Editing a minibinder against a Streptomyces protein

The target is the mycothiol-dependent maleylpyruvate isomerase metal-binding domain-containing protein from Streptomyces.

Target sequence: MTAAETHDVRDPELPGKLLAAERDALLPLLRGRPEEDFAVRSCCPGWTVRHVVAHCSTVLARVVEKRYEDGVFGPAVNARDIAERDGWSTADILDELERGMTGAGPVIAAAGGALDGVGLGEWVHAGDVRDAWGEPGAYAGPHAGLALDLLARITRERGFVALHADLDDVDEPLLLGAPSGERPPARYLGGTATLVRLFAGRPLTATRYELAGAAEAELNLYG

Starting minibinder: SDMSIAEQIEQLQKEVEEIKEELVAAGGDDPDLIKELEEKKEVLWALLAELMRENEGSFFYNFNQ

A model of the two together, with the target as the first chain:
Amino acid sequence: MTAAETHDVRDPELPGKLLAAERDALLPLLRGRPEEDFAVRSCCPGWTVRHVVAHCSTVLARVVEKRYEDGVFGPAVNARDIAERDGWSTADILDELERGMTGAGPVIAAAGGALDGVGLGEWVHAGDVRDAWGEPGAYAGPHAGLALDLLARITRERGFVALHADLDDVDEPLLLGAPSGERPPARYLGGTATLVRLFAGRPLTATRYELAGAAEAELNLYG
Amino acid sequence: SDMSIAEQIEQLQKEVEEIKEELVAAGGDDPDLIKELEEKKEVLWALLAELMRENEGSFFYNFNQ
């Protein structure tokens, strides 16, 4: 019961808090890796870690600068933004990312909820980096609670199936999606990382989990 | 008449900033300016949401194609 009732009220600061927290964890990790590690393939088809990081950087730079175009954050514009950074040093990309993770929060807060998903997407991509490198905490990193709160608010707003999640690695139950008078809530029993992979469409690992009352595709934000 | 969603967003961003400046100059509590600002911001937010929807799950879709 603890945090469920707060999901009805938007927290404009939540995406910025998540970005700042992930900046503090992710940037030292990124800066500590040798250049060859950025050529490692990620779970995103066709993207290396360097591509994932450059994409994260360009999204936040556009948010900070309020630079939008038709197709922004879509495949073609993302590919072009990444390609524009092909000649950059990795250090310069990381500097841009750090500035974005620092400055985007106030812009997102002021956008009436329209850009809140940027904060979640950046955190998911930080998980993609950790997954590619075999680092601990992929999709369950140091600030998973903030990310899960944001996920719960987004799934409720989008009318996803109501889900009661009993997480192995979190003491308090999590409520996601929107309640319905005609459908009982689904139940999830398992780890945080697997739940996030289900919602983010990421490949699952060989971990044990239970899902009842909903199909996996009903959880996928893209599906 | 022929402005894209992104061009409309850019124009509204300018208008919102102009109204904010007028509101400050008027002492911050002019009810007509406050109402106009709120109306413009709501249109801006709706256009931003529409732009994000055009890219279907933009924060996830961009990452896993």
């Amino acid at each position: 019961m603890t945090a469920a009732e707060t999901h009805d009220v938007r927290d404009p600061e939540l995406p910025g808090k998540l970005l700042a927290a992930e900046r503090d964890a992710l940037l030292p990790l990124l800066r500590g890796r040798p250049e060859e590690d950025f050529a490692v393939r990620s779970c995103c088809p066709g993207w290396t870690v360097r591509h994932v990081v450059a994409h994260c950087s360009t999204v936040l730079a556009r948010v900070v600068e309020k630079r939008y175009e038709d197709g922004v954050f879509g495949p073609a514009v993302n590919a072009r933004d990444i390609a524009e950074r092909d000649g950059w040093s990795t250090a310069d990309i990381l500097d841009e990312l750090e500035r974005g993770m620092t400055g985007a929060g106030p812009v997102i807060a002021a956008a009436g909820g329209a850009l809140d998903g940027v904060g979640l997407g950046e955190w998911v991509h930080a998980g993609d980096v950790r997954d590619a490198w075999g680092e601990p905490g992929a999709y369950a990193g140091p600030h998973a609670g903030l990310a899960l709160d944001l996920l719960a608010r987004i799934t409720r707003e989008r009318g996803f199936v109501a889900l009661h999640a009993d997480l192995d690695d979190v003491d308090e139950p999590l409520l996601l999606g929107a309640p319905s008078g005609e459908r009982p809530p689904a139940r999830y029993l398992g780890g945080t990382a697997t739940l996030v992979r289900l919602f983010a469409g990421r490949p699952l690992t060989a971990t044990r989990y239970e899902l009842a009352g909903a199909a996996e595709a009903e959880l996928n934000l893209y599906g | 008449s022929d402005m894209s969603i992104a061009e409309q967003i850019e124009q509204l961003q300018k208008e919102v900033e102009e109204i904010k400046e007028e509101l400050v100059a008027a002492g911050g509590d002019d009810p007509d300016l406050i109402k106009e600002l709120e109306e413009k911001k709501e249109v801006l937010w709706a256009l931003l949401a529409e732009l994000m929807r055009e890219n279907e799950g933009s924060f996830f879709y961009n990452f896993n194609q």

All structures and binding effects here are computed rather than measured, so they may be mistaken.

The first mutant, L48F, is predicted to diminish binding. Leu48, in the binder's second helix, rests against target Tyr68. Phenylalanine also reaches target Val72 and Phe73, but the binder shifts, and its Ser4 and Ala6 lose their hydrogen bonds to target Asp70. The extra bulk may cost more elsewhere than it gains locally.

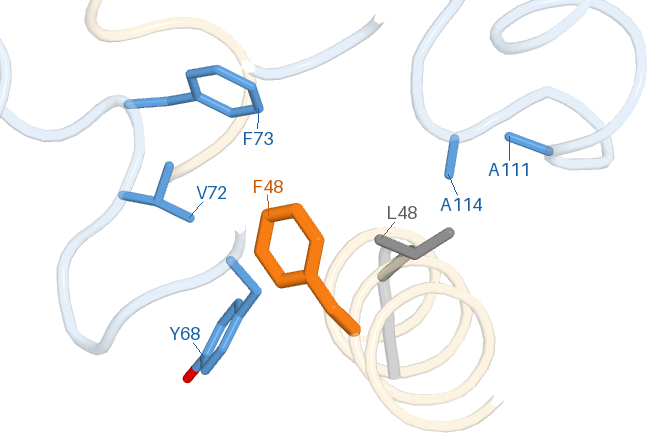
L48F, with the old side chain gray, the new one orange, and target residues including Tyr68, Val72 and Phe73 blue. These views use one predicted model apiece and draw its polar contacts as dashes; the discussion ignores those that don't recur across predictions.

With F63P, predicted binding is about unchanged. Phe63, in the binder's tail, contacts target His55, Gly121 and His125, whereas proline meets target Trp47. New backbone hydrogen bonds from binder Phe59 and Phe60 may offset the lost ring.

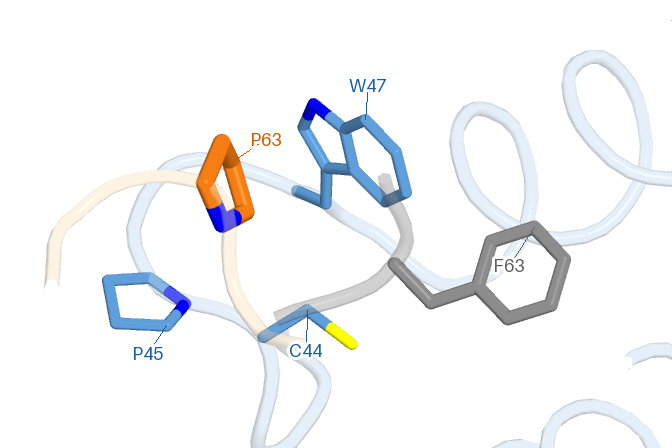
F63P near target Cys44, Pro45 and Trp47, with the old binder laid onto the new pose.

F60R comes out roughly level in the prediction. Phe60, in the binder's third helix, lies against target Val124, Ala200, Leu221 and Tyr222. Arginine keeps only Tyr222, but a salt bridge appears between binder Glu56 and target Arg158, perhaps compensating.

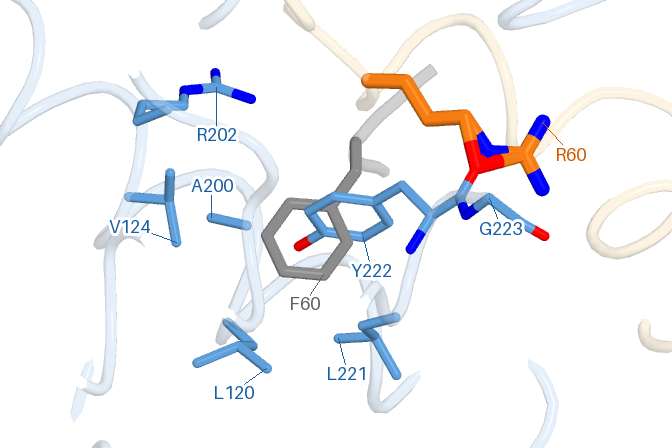
F60R among target Val124, Ala200, Leu221 and Tyr222.

W45H/M52R/S58N brings a large predicted loss. Binder His45 preserves the tryptophan's contacts, and Asn58 adds a hydrogen bond to the target's Phe73 backbone. Binder Arg52 abandons methionine's nonpolar partners, target Phe73 and Leu115, for Ala114 and a salt bridge with Glu157. That trade is a plausible cause, though it is not tested alone.

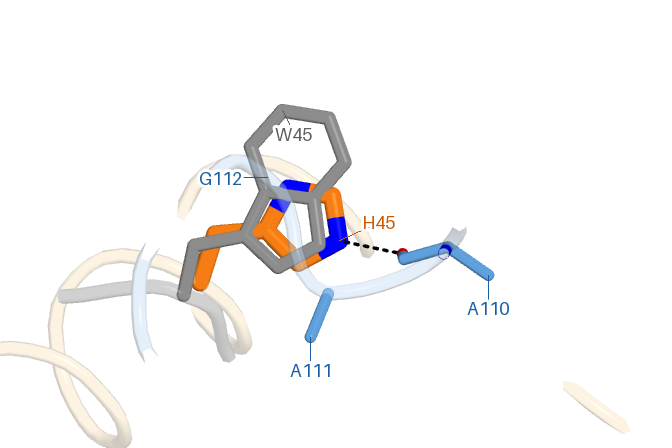
W45H beside target Ala110, Ala111 and Gly112.

Predicted affinity decreases with S4A. Ser4, near the binder's N-terminus, hydrogen-bonds to target Asp70. Alanine has no hydroxyl to offer the carboxylate and only grazes it, which suggests that this small polar contact matters.

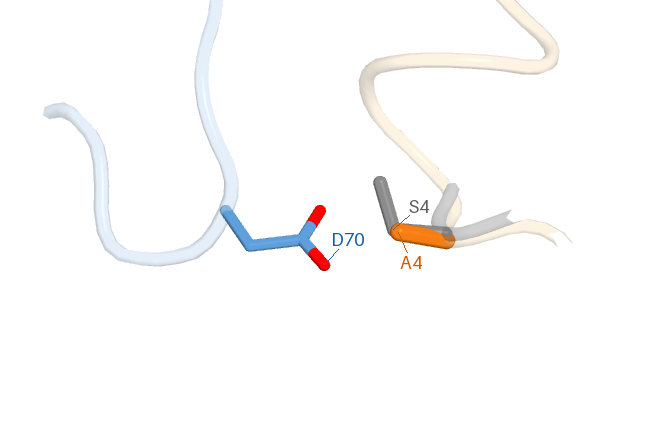
S4A next to target Asp70.

M52F/F63D/N64Q leaves predicted binding essentially unchanged. In a shifted pose, binder Phe52 keeps target Phe73 and exchanges Leu115 for Gly117 and Val118. Binder Asp63 and Gln64 find no lasting partner, although new contacts with target Arg158 may balance the loosened tail.

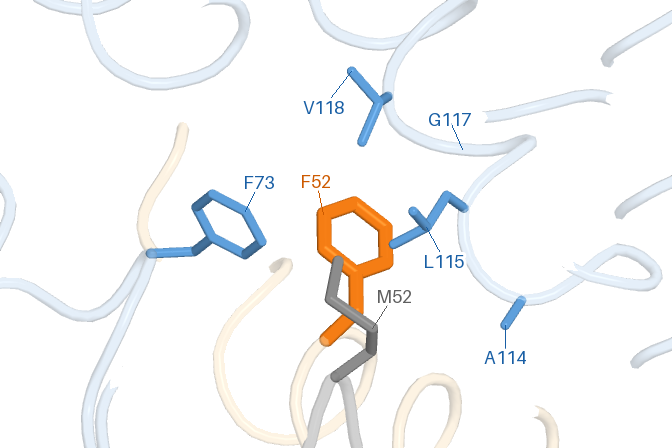
M52F near target Phe73, Leu115, Gly117 and Val118.

W45Q/N55Q/S58Y comes out far behind in the prediction. Beforehand, binder Trp45 and Asn55 hydrogen-bond to the target backbone at Ala110 and Val72, respectively, while binder Ser58 skims target Phe73. The mutant cannot be placed reliably, so contacts cannot tell us which edit is responsible.

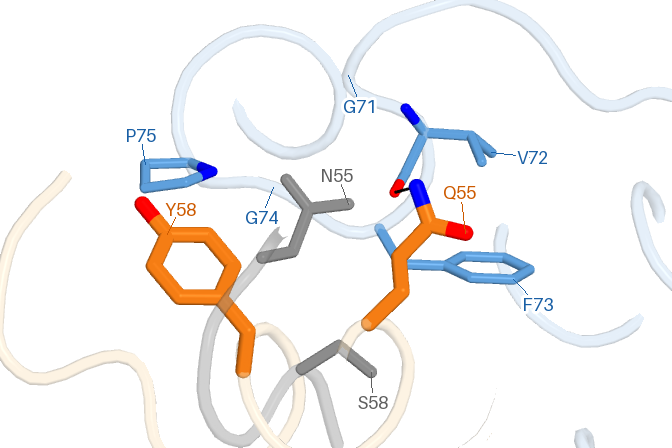
S58Y and N55Q along target Gly71 to Pro75.

I5L/W45I/F63P is predicted to boost binding and replaces the starting design as the running best. Binder Leu5 remains peripheral, and Ile45 still covers target Ala111 and Gly112 without the hydrogen bond to Ala110. Binder Pro63 settles against target Arg202 and Tyr222, while binder Glu56 pairs with target Arg158. Since F63P alone is neutral, the gain seems to need at least one of its companions.

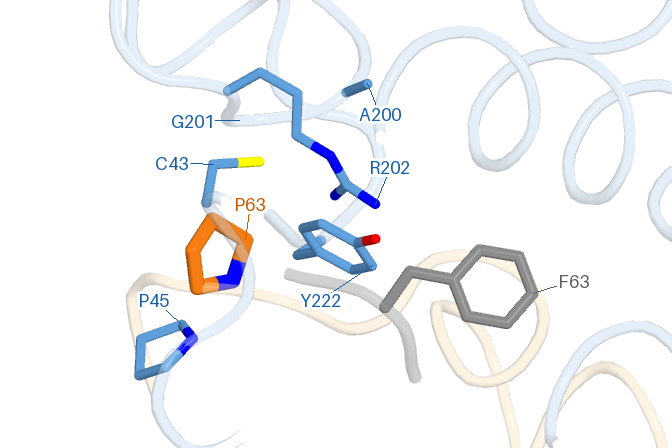
F63P near target Arg202 and Tyr222, with the old binder laid onto the new pose.

Adding F59M gives a predicted gain, and the edit is carried forward. Phe59, in the binder's third helix, touches target Phe73, Gly117 and Val118. As the pose shifts, methionine meets target Val59 and Phe73, and its backbone hydrogen-bonds to target His55 and His125. A flexible nonpolar chain may fit here more easily than a rigid ring.

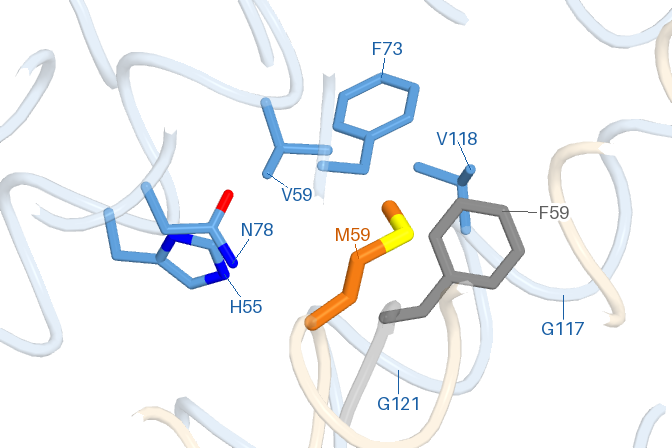
F59M among target His55, Val59, Phe73 and Val118.

With P63V, predicted binding is reduced. In the running best, binder Pro63 now lies against target Cys44, Pro45 and Trp47. Valine loses Trp47 and adds Cys43 and Arg202, while binder Glu56 and Tyr61 leave target Tyr222. Proline's constrained backbone may help position the tail.

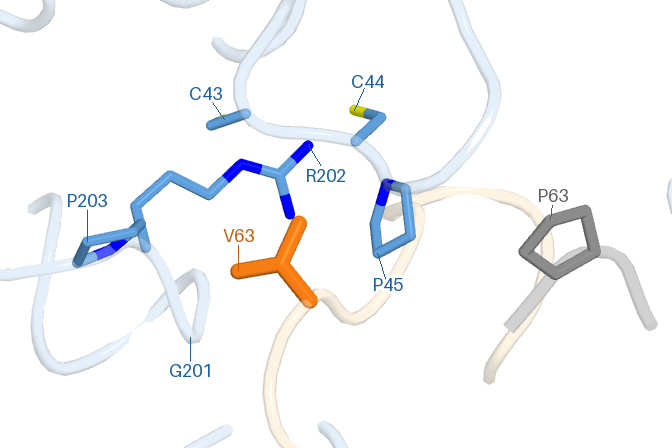
P63V near target Cys44, Pro45 and Arg202, with the old binder laid onto the new pose.

E10Y/N62Y/Q65I produces a predicted loss. Glu10, in the binder's first helix, hydrogen-bonds to the target's Tyr68 backbone, whereas tyrosine makes no stable contact. In the binder's tail, Tyr62 only brushes the target and Ile65 has no consistent partner. The new hydrophobic groups apparently find little to bury against, though their effects cannot be separated.

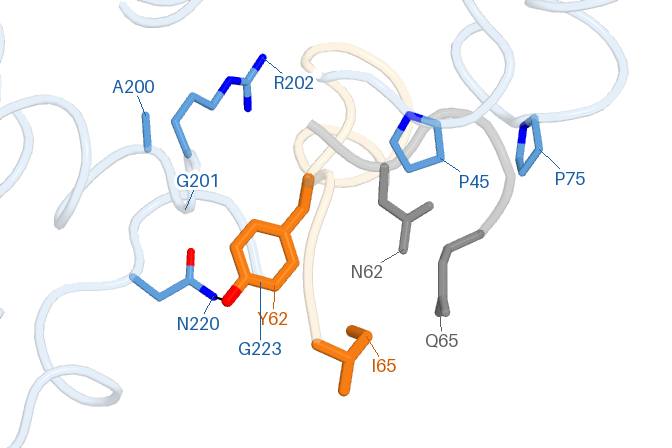
N62Y and Q65I with target Pro45, Pro75 and Arg202.

Predicted affinity increases with Y61G, making this mutant the running best. Binder Tyr61 leans on target Gly201, Arg202 and Tyr222 and hydrogen-bonds to the Gly201 backbone. Glycine instead bonds through its own backbone to Arg202 and Tyr222, perhaps because it lets the loop bend closer. The pose shifts, restoring the hydrogen bond from binder Ala6 to target Asp70.

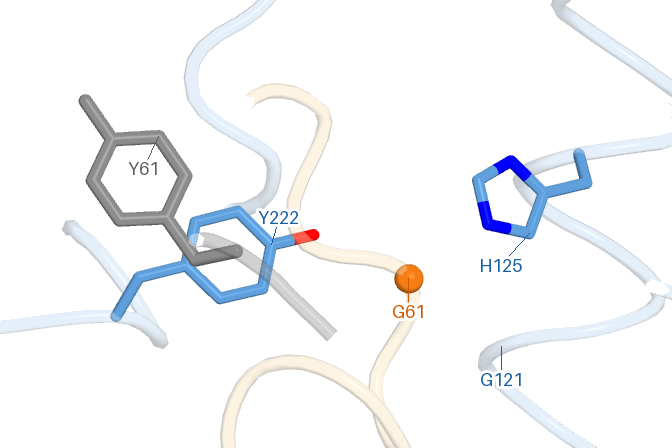
Y61G with target Gly121, His125 and Tyr222, the old binder laid onto the new pose.

L51E is predicted to diminish binding sharply. Leu51, in the binder's second helix, makes a nonpolar contact with target Val72. Glutamate gains a hydrogen bond to the target's Gly71 backbone but puts a negative charge beside Asp70, which loses its bonds to binder Ser4 and Ala6. Charge repulsion is a likely explanation.

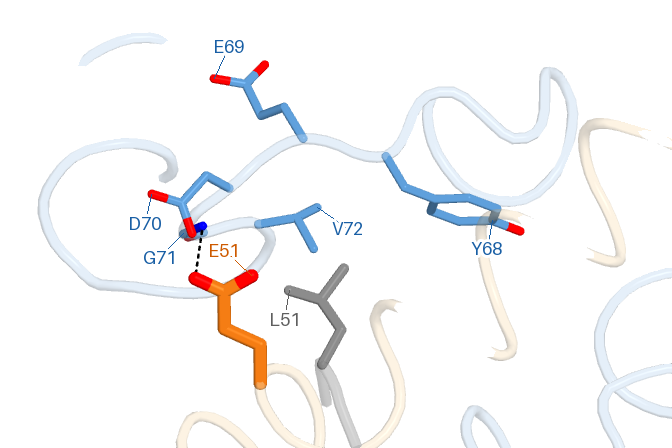
L51E beside target Asp70, Gly71 and Val72.

For A6K, the predicted loss is large. Ala6, in the binder's first helix, nestles against target Glu69 and Asp70. Lysine might seem to suit these acids, yet it forms no salt bridge. Its backbone bond to Asp70 survives, but the close fit there and the bond from binder Ser4 disappear, suggesting too little room.

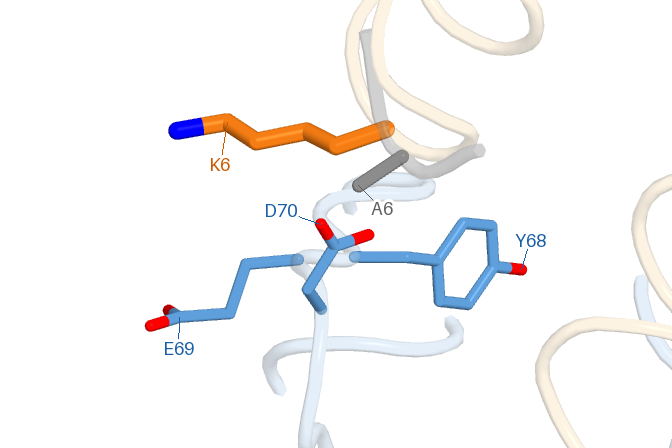
A6K next to target Tyr68, Glu69 and Asp70.

I9K falls far behind the running best in the prediction. Ile9, in the binder's first helix, now only just reaches target Tyr68. Lysine makes fuller contact, but the binder moves, breaking the hydrogen bonds from its Ala6 to target Asp70 and from its Asn55 to target Val72. These wider losses probably outweigh the added contact.

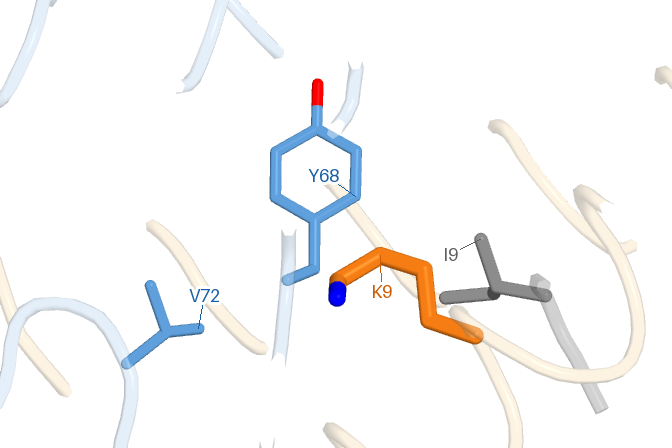
I9K near target Tyr68 and Val72.

With M3L/N55F/Q65N, predicted binding is greatly reduced. Binder Met3 and Gln65 have little or no contact to lose, whereas Asn55 bonds to the target's Val72 backbone and touches Phe73 and Gly74. A phenylalanine side chain cannot make that bond, so N55F is the natural suspect, but there is no dependable pose to confirm it.

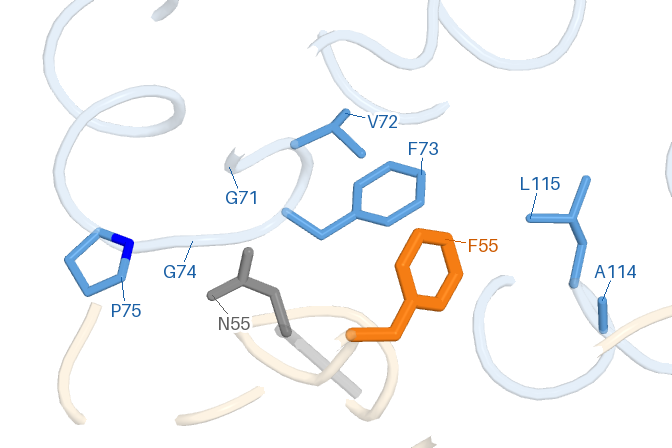
N55F alongside target Val72, Phe73 and Gly74.

I45V makes no appreciable difference to predicted binding, so the running best keeps Ile45. From the binder's second helix, either side chain covers target Ala111 and Gly112, suggesting that isoleucine's extra carbon adds little.

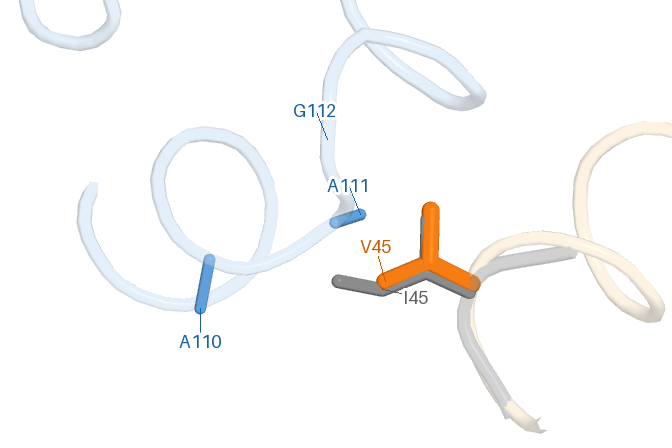
I45V beside target Ala110, Ala111 and Gly112.

The best design overall carries I5L/W45I/F59M/Y61G/F63P. Its predicted binding is greatly improved over the start, and its interface is modelled with confidence.

Final minibinder: SDMSLAEQIEQLQKEVEEIKEELVAAGGDDPDLIKELEEKKEVLIALLAELMRENEGSMFGNPNQ

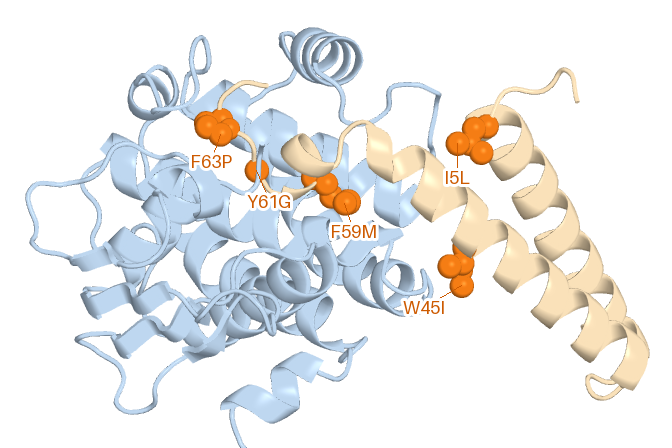
The final complex, with the target pale blue, the binder pale orange and the changed side chains as orange spheres.

The predictions favor a binder that meets the target's acidic Glu69 and Asp70 with small residues: a hydrogen-bonding serine at position 4 and an alanine at 6. In the second helix, they favor nonpolar Leu48, Leu51 and Met52 over the patch formed by target Tyr68, Val72, Phe73 and Leu115, with either isoleucine or valine at binder position 45. In the final model, binder Asn55 and Ser58 hydrogen-bond to the target's loop backbone, and binder Glu56 pairs with target Arg158.

Toward the binder's C-terminus, the predictions favor flexible Met59, which ends up against target Leu115, Gly117 and Val118. Binder Gly61 and Pro63 appear to shape the tail against target Arg202 and Tyr222. Binder Phe60 adds nonpolar contact, although arginine does about as well there in the starting design.

The predictions disfavor an acid at binder position 51, lysine at 6 or 9, phenylalanine at 48, valine at 63 and loss of the Ser4 hydroxyl. Replacing binder Asn55 also looks risky, though that evidence comes only from combined edits.